# Tuning a minibinder against a Streptomyces CdiI immunity protein

The target was a CdiI immunity protein domain-containing protein from Streptomyces.

Target sequence: MAFFHQDWCYEAHTPAELVARHLPDGAGEYALAVRRDARALLDGLPSRTLEVLWDAGTQYGMGWRQTTGAEWTRTVVDVCDTWLATQTQVPPLTEADTEDGLDHRDEVVAEIEAMKFLTAEVRRALVDCAHHCTPDLALRTLLRAIEYAPEASLSEEQYRRLNGLGSALHYGEFVVQNVEYRISDD

Starting binder: MTKEQRAELERRAKKRALAELMPDFSEDDDNVEEAEAFLGDLFGLGAELYYLFLMEKIFNELVAEAEQ

Computed backbone of the complex, before any changes:
């Protein structure tokens, strides 16, 4: 599991303690963004769907957390809430930080359904996220799932469409670029 | 700027961003990919988005310094 050279599995008593240790000082916008995403997931999706998304969108999956998808997502919210309560001045999230992508839901869903290297269960969970959380969150989770799927392969046209969606959602230069290496020529 | 020079600045920007967000990460560390995965595994996708925005801000500063 995870960072053997850091021994994080052996030093932390719980995954929640590990998250709390790694919240950055002075980056309140970070905690606001993390909490916003976690709240949207928790409010929109059942626990099993959350587990599928956390498994697909992370390198090491759900197993190391030893908890359910809803309980873990709640833990992330609670750790952020506790940290933010200690802060006196946190800048609000910007419009770019709060772009939900509602006008692009159908496009995001279409891209998810085109990713046949993902299992049907993962695609269904991502589509549910686009409908019951936000299209932005579904797209960002899809990009992580593409990054971590061992058989991921994108056409140039798929990458161009993802890049266009990233531009529309104000992702900047590097968010979609992280999956560019998955382009293969057929 | 060459593609190689640009890639070097990208990696440096990642290290600085990770050092700001992770108390156990130093700019001298070479384990960028492992640190990125750790960040996403702990905090989810909001953390990654914020990290990449911070990285891009730092990258643009580094490019500006390198070009004058």
């Amino acid at each position: 599991m995870a960072f053997f050279h850091q021994d994080w599995c052996y030093e932390a008593h719980t995954p929640a303690e590990l998250v709390a240790r790694h919240l950055p000082d002075g980056a309140g916008e970070y905690a606001l963004a993390v909490r916003r995403d976690a709240r949207a997931l928790l409010d929109g999706l059942p626990s099993r769907t959350l587990e599928v998304l956390w498994d697909a969108g992370t390198q090491y999956g759900m197993g190391w957390r030893q908890t359910t998808g809803a309980e873990w997502t709640r833990t992330v919210v609670d750790v952020c809430d506790t940290w933010l309560a200690t802060q006196t001045q946190v800048p609000p999230l910007t419009e770019a930080d709060t772009e939900d992508g509602l006008d692009h839901r159908d496009e995001v869903v279409a891209e998810i359904e085109a990713m046949k290297f993902l299992t049907a269960e993962v695609r269904r969970a991502l589509v549910d996220c686009a409908h019951h959380c936000t299209p932005d969150l579904a797209l960002r989770t899809l990009l992580r799932a593409i990054e971590y799927a061992p058989e991921a392969s994108l056409s140039e046209e798929q990458y161009r469409r993802l890049n266009g969606l990233g531009s529309a959602l104000h992702y900047g230069e590097f968010v979609v670029q992280n999956v560019e290496y998955r382009i293969s020529d057929d | 700027m060459t593609k190689e020079q640009r890639a070097e600045l990208e990696r440096r920007a990642k290290k600085r961003a990770l050092a700001e967000l992770m108390p156990d990460f130093s700019e001298d560390d070479d384990n960028v990919e492992e640190a990125e995965a750790f960040l996403g595994d702990l905090f989810g996708l909001g953390a990654e988005l914020y990290y990449l925005f911070l990285m891009e801000k730092i990258f643009n500063e580094l490019v500006a310094e390198a070009e004058q």

All structures and binding outcomes here were predicted by computation, not measured.

## The binder's first helix

The first trial, E20R, replaced a binder glutamate that only grazed the target's P24. Predicted binding was stronger, and the variant became the current lead, the design on which further substitutions were built. Arginine made no closer approach to P24, although the binder's F25 now rested on the target's W8. The charge reversal may have acted indirectly, but the contacts at position 20 did not explain the gain.

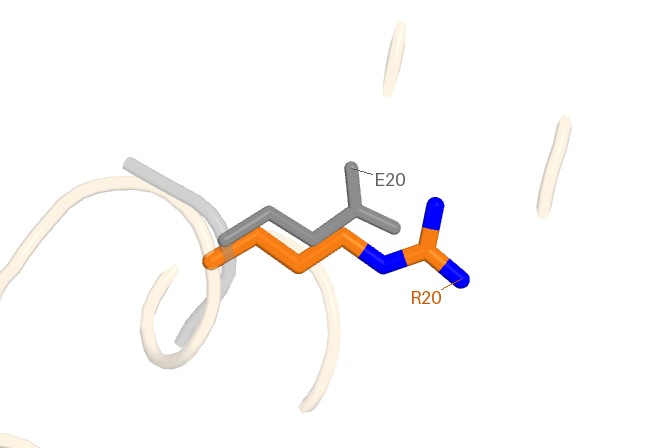
E20R, with the old side chain gray and the new one orange; target residues, blue in these close-ups, are too distant to appear here. Each close-up shows one of several predicted models, with close polar atoms joined by dashes; a bond that most other predictions lack is treated as absent in the text.

K14R lengthened a lysine that lay just within reach of the target's N178. Expected affinity was about the same, so the current lead stayed. Arginine formed a hydrogen bond to N178 while the binder's E48 lost its own, suggesting that one interaction had simply replaced another.

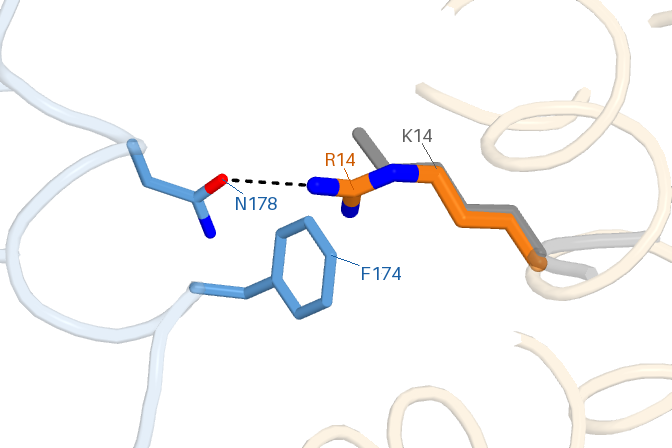
K14R beside the target's F174 and N178.

## Helix 2, its preceding loop and the F174 patch

On helix 2, F38M replaced a ring that packed against the target's F4, W8, L18 and H22. By the model, the variant was neither more nor less likely to bind, and it was not kept. Methionine retained only F4, and the binder's F25, N31 and E34 all left the target's W8. These contacts apparently mattered less than their extent suggested.

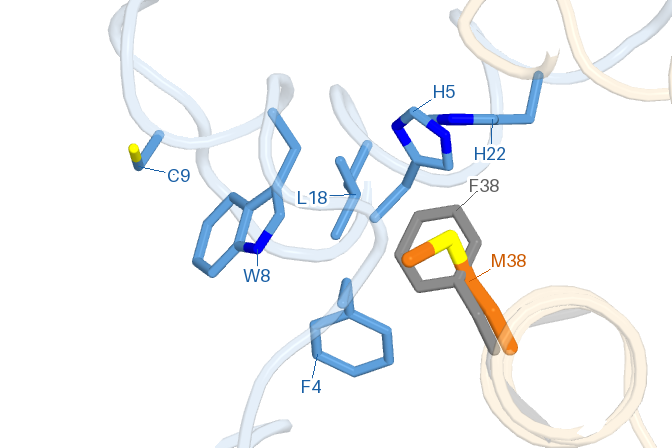
F38M among the target's F4, H5, W8, C9, L18 and H22.

F59Q put a polar amide on helix 3, where phenylalanine had lain against the target's F174. Predicted binding was far weaker, and the substitution was dropped. The model could not place this variant reliably, so no new contacts could be read. Losing the pairing of aromatic rings was a plausible cause.

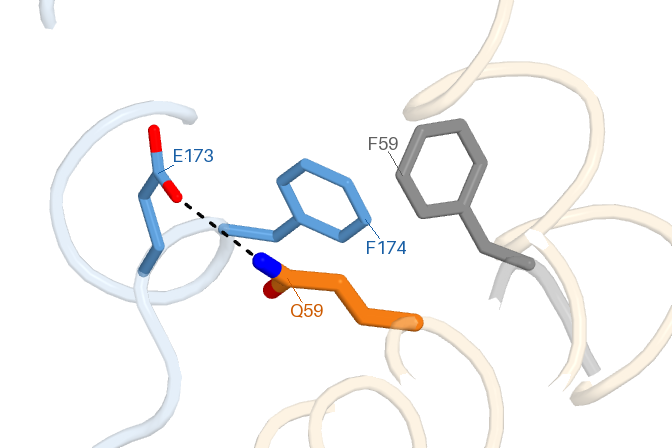
F59Q near the target's E173 and F174.

F38Y added a hydroxyl to the binder ring lying among the target's F4, W8, L18 and H22. This was expected to hurt, and the current lead kept phenylalanine. Tyrosine held on to W8 and H22 and reached C9, but left F4 and L18. Since methionine had given up more packing without penalty, the likelier problem was fitting a polar group on a rigid ring into a largely nonpolar site.

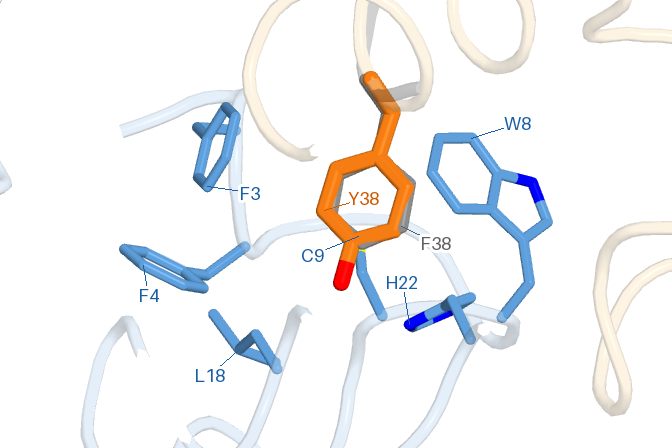
F38Y with the target's F3, F4, W8, C9, L18 and H22.

In the binder's loop between helices 1 and 2, D24Y replaced an aspartate that touched the target's W8 and formed a salt bridge with its R21. Predicted binding hardly moved, and the current lead stood. Tyrosine packed on the target's W8 and Y10, perhaps making up for the lost salt bridge.

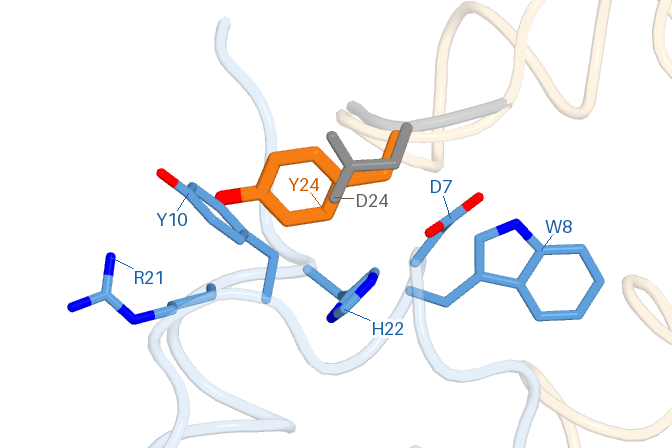
D24Y near the target's D7, W8, Y10, R21 and H22.

E56L altered a helix 3 glutamate that lay along the target's G172, E173 and F174 and hydrogen-bonded to the E173 backbone, despite the nearby like charge. The substitution was expected to reduce affinity sharply and was discarded. No dependable binding arrangement emerged. Leucine's side chain cannot form hydrogen bonds, so the backbone bond was probably worth more than any relief from charge repulsion.

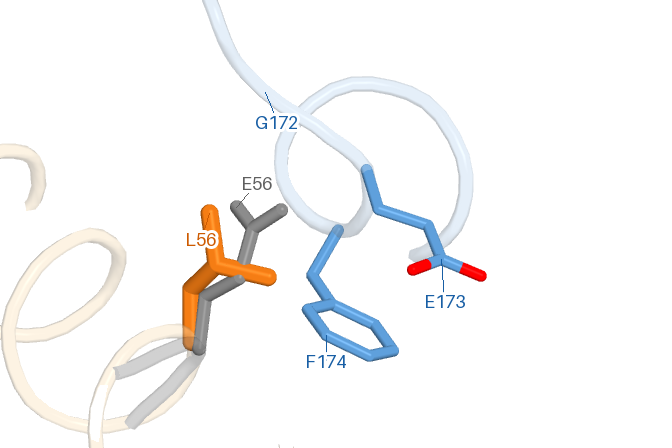
E56L laid onto the earlier design's pose, with the target's G172, E173 and F174.

## The junction of helices 2 and 3, and a return to helix 1

L45A trimmed a leucine at the start of helix 3 that packed on the target's L137 and T141 and made a backbone hydrogen bond to its R140. Expected affinity was essentially unchanged, and leucine stayed. Alanine kept the backbone bond and packed on R140 instead of L137 and T141. The long side chain therefore seemed dispensable.

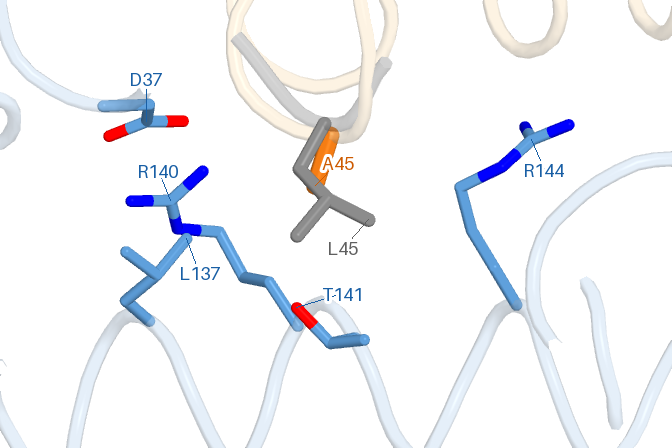
L45A among the target's D37, L137, R140, T141 and R144.

L42M exchanged a helix 2 leucine nestled among the target's L18, V19, H22 and W64. The variant was less likely to bind, by the model, and was set aside. Methionine reached only L18 and V19, and the binder also lost contacts with the target's H22 and W8 from other positions. Branched leucine probably filled this pocket better than a flexible, unbranched chain.

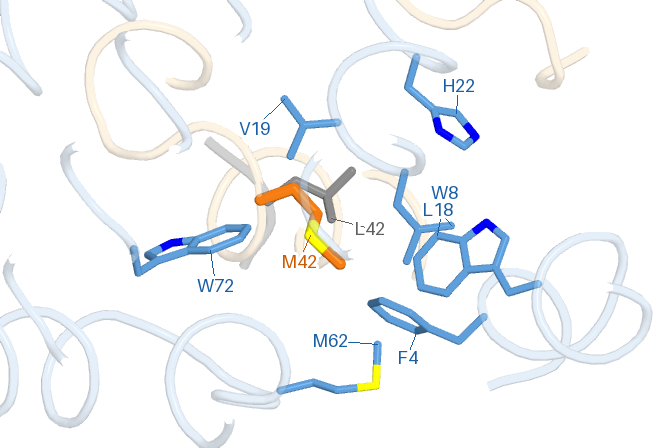
L42M with the target's F4, W8, L18, V19, H22, M62 and W72.

Back on helix 1, E10M removed the charge from a side chain resting on the target's F174. Predicted binding was weaker, so glutamate was retained. Methionine still packed on F174, while contacts shifted around the binder's F38, D41 and L42. The cause was unclear, though the carboxylate may have suited a site with the target's polar Q177 close by.

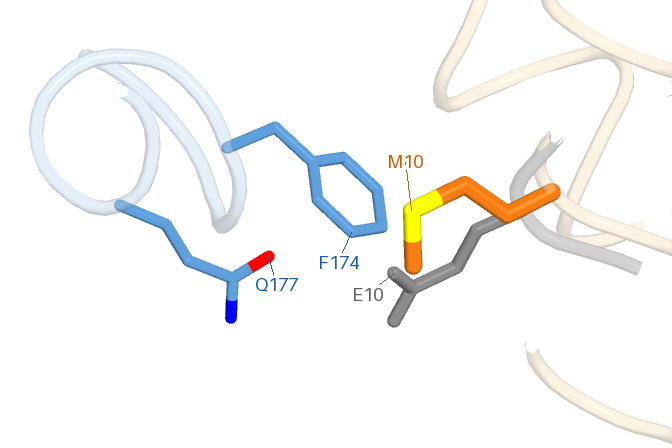
E10M beside the target's F174 and Q177.

L45V placed a shorter, branched residue where the binder's leucine met the target's L137 and T141 and bonded through its backbone to R140. It was expected to enhance affinity and joined E20R in the current lead. Like alanine, valine kept the backbone bond and packed on R140. Its intermediate size may have fitted more snugly than either alternative, although the contacts alone did not separate it from alanine.

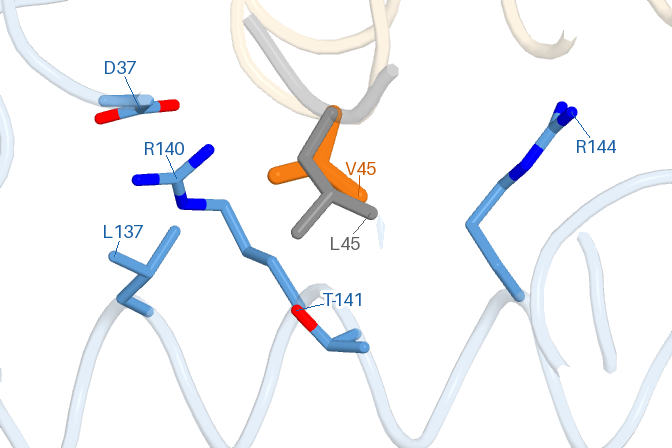
L45V among the target's D37, L137, R140, T141 and R144.

D41K reversed a charge on helix 2. The aspartate had packed on the target's T58 and Q59 and hydrogen-bonded to the backbone of its Q59 and Y60, while its own backbone bonded to the target's R65. The change was expected to hurt badly and was not adopted. Lysine kept the R65 bond and lay against the target's Y60 and W64, but lost the bonds to Q59 and Y60. It probably suffered both from being unable to accept those bonds and from bringing positive charge near the target's R65 and R144.

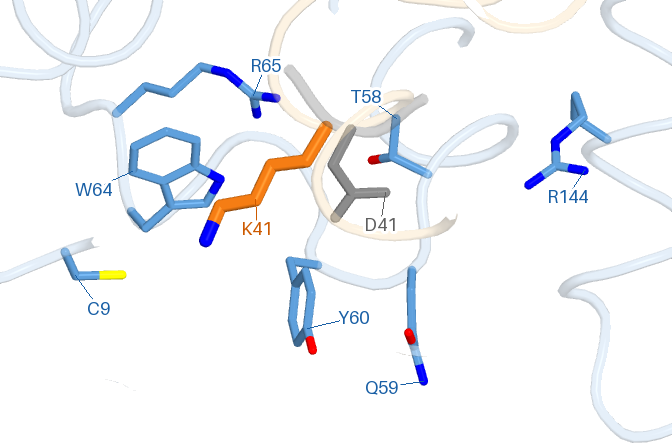
D41K with the target's C9, T58, Q59, Y60, W64, R65 and R144.

## Around the target's Y30, Y171 and F174

L21E introduced a charge where a helix 1 leucine leaned on the target's Y30. By the model, this variant was far less likely to bind, and the current lead was unchanged. Its position on the target could not be predicted with confidence. A carboxylate is costly to remove from water, which may explain why it could not stand in for this hydrophobic contact.

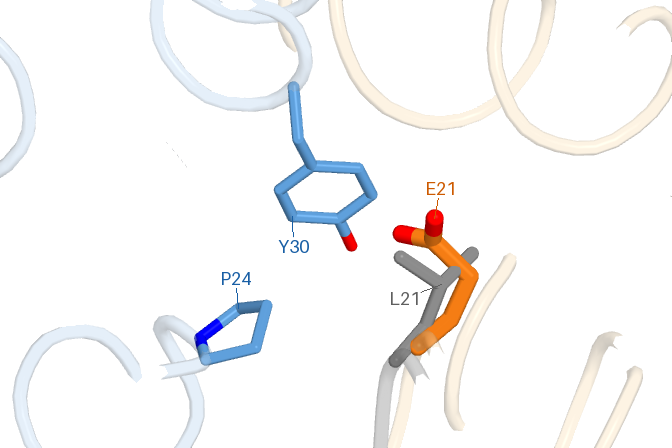
L21E laid onto the earlier design's pose, with the target's P24 and Y30.

F59L kept the binder's side chain hydrophobic but removed the ring that packed on the target's F174. Predicted binding was much weaker, and phenylalanine remained. Leucine still touched F174, so contact alone was evidently not enough. Together with F59Q, this suggested a need for a broad aromatic face.

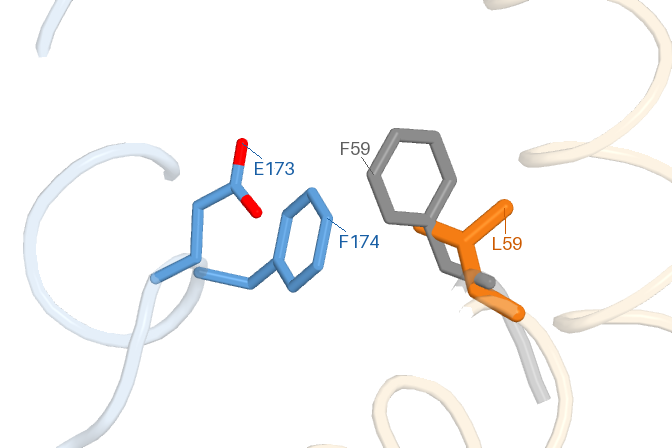
F59L near the target's E173 and F174.

Y50F took the hydroxyl off a helix 3 ring lying against the target's E29 and Y30. It was expected neither to help nor to hurt, and was not carried forward. Phenylalanine preserved both contacts and added the target's A96, implying that the hydroxyl contributed little.

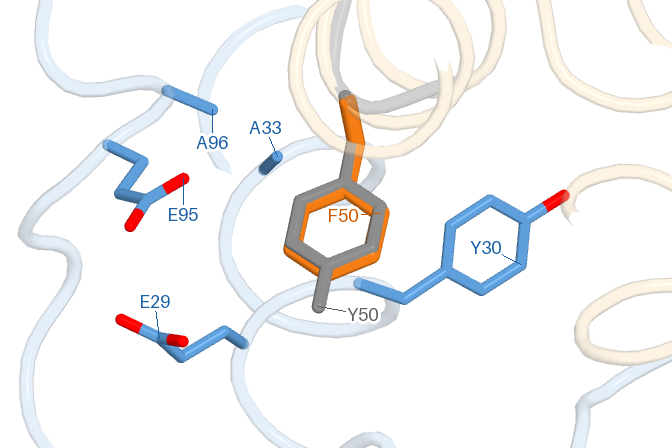
Y50F with the target's E29, Y30, A33, E95 and A96.

One helical turn along, F53Q replaced a ring that touched the target's E95, A96, T98 and Y171. Predicted binding stayed about level, as did the choice of current lead. Glutamine hydrogen-bonded to the backbone of the target's H170, and the binder's L49 took up contact with Y171. These gains may have offset the lost ring, in contrast to the same substitution at position 59.

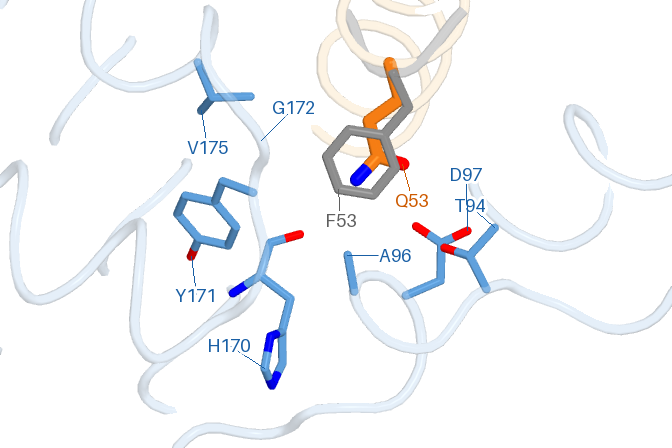
F53Q near the target's T94, A96, D97, H170, Y171, G172 and V175.

F43L shrank a helix 2 side chain surrounded by the target's V19, H22, L23, Y30 and V34. This was expected to help, and the variant became the current lead. Leucine kept V19, Y30 and V34. Elsewhere, the binder's A37 and D41 left the target's Q59, and A37 gained a backbone hydrogen bond to the target's R144. The smaller residue may have let helix 2 settle differently, outweighing a new approach between the binder's E36 and the target's like-charged E147.

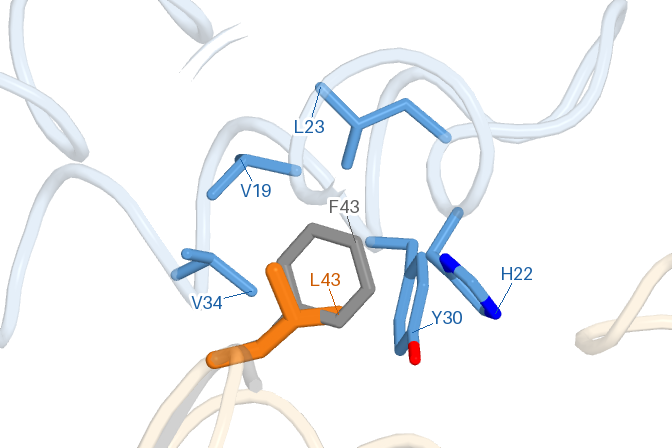
F43L among the target's V19, H22, L23, Y30 and V34.

## What the target wants from a binder

The best design overall carried E20R/F43L/L45V, and its predicted binding was far stronger than that of the starting binder.

Final binder: MTKEQRAELERRAKKRALARLMPDFSEDDDNVEEAEAFLGDLLGVGAELYYLFLMEKIFNELVAEAEQ

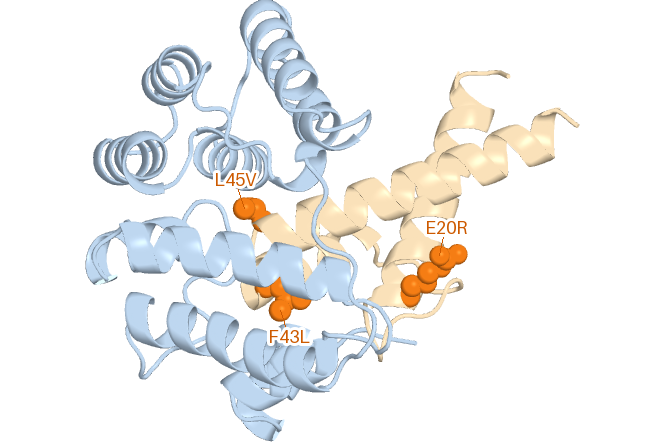
The final complex, with the target pale blue, the binder pale orange and the side chains that differ from the start shown as orange spheres.

Around the target's F174, the predictions favored an aromatic ring at binder position 59 and glutamate at 56, where it bonded to the target's E173 backbone. They also preferred glutamate to methionine at 10, which in the final design hydrogen-bonded to the target's Q177.

On the hydrophobic surface that included the target's L18, V19, Y30 and V34, they favored leucine at binder positions 21, 42 and 43, with phenylalanine or methionine at 38. Near the target's R140 and R144, they favored compact valine at 45 and aspartate at 41, which ended up in a salt bridge with R144. Arginine was preferred at 20 for no clear structural reason, while positions 14, 24, 50 and 53 tolerated the substitutions tried.

The predictions argued most strongly against removing the ring at 59, putting leucine at 56, placing a negative charge at 21 or a positive one at 41. Tyrosine at 38 and methionine at 10 or 42 carried smaller predicted costs.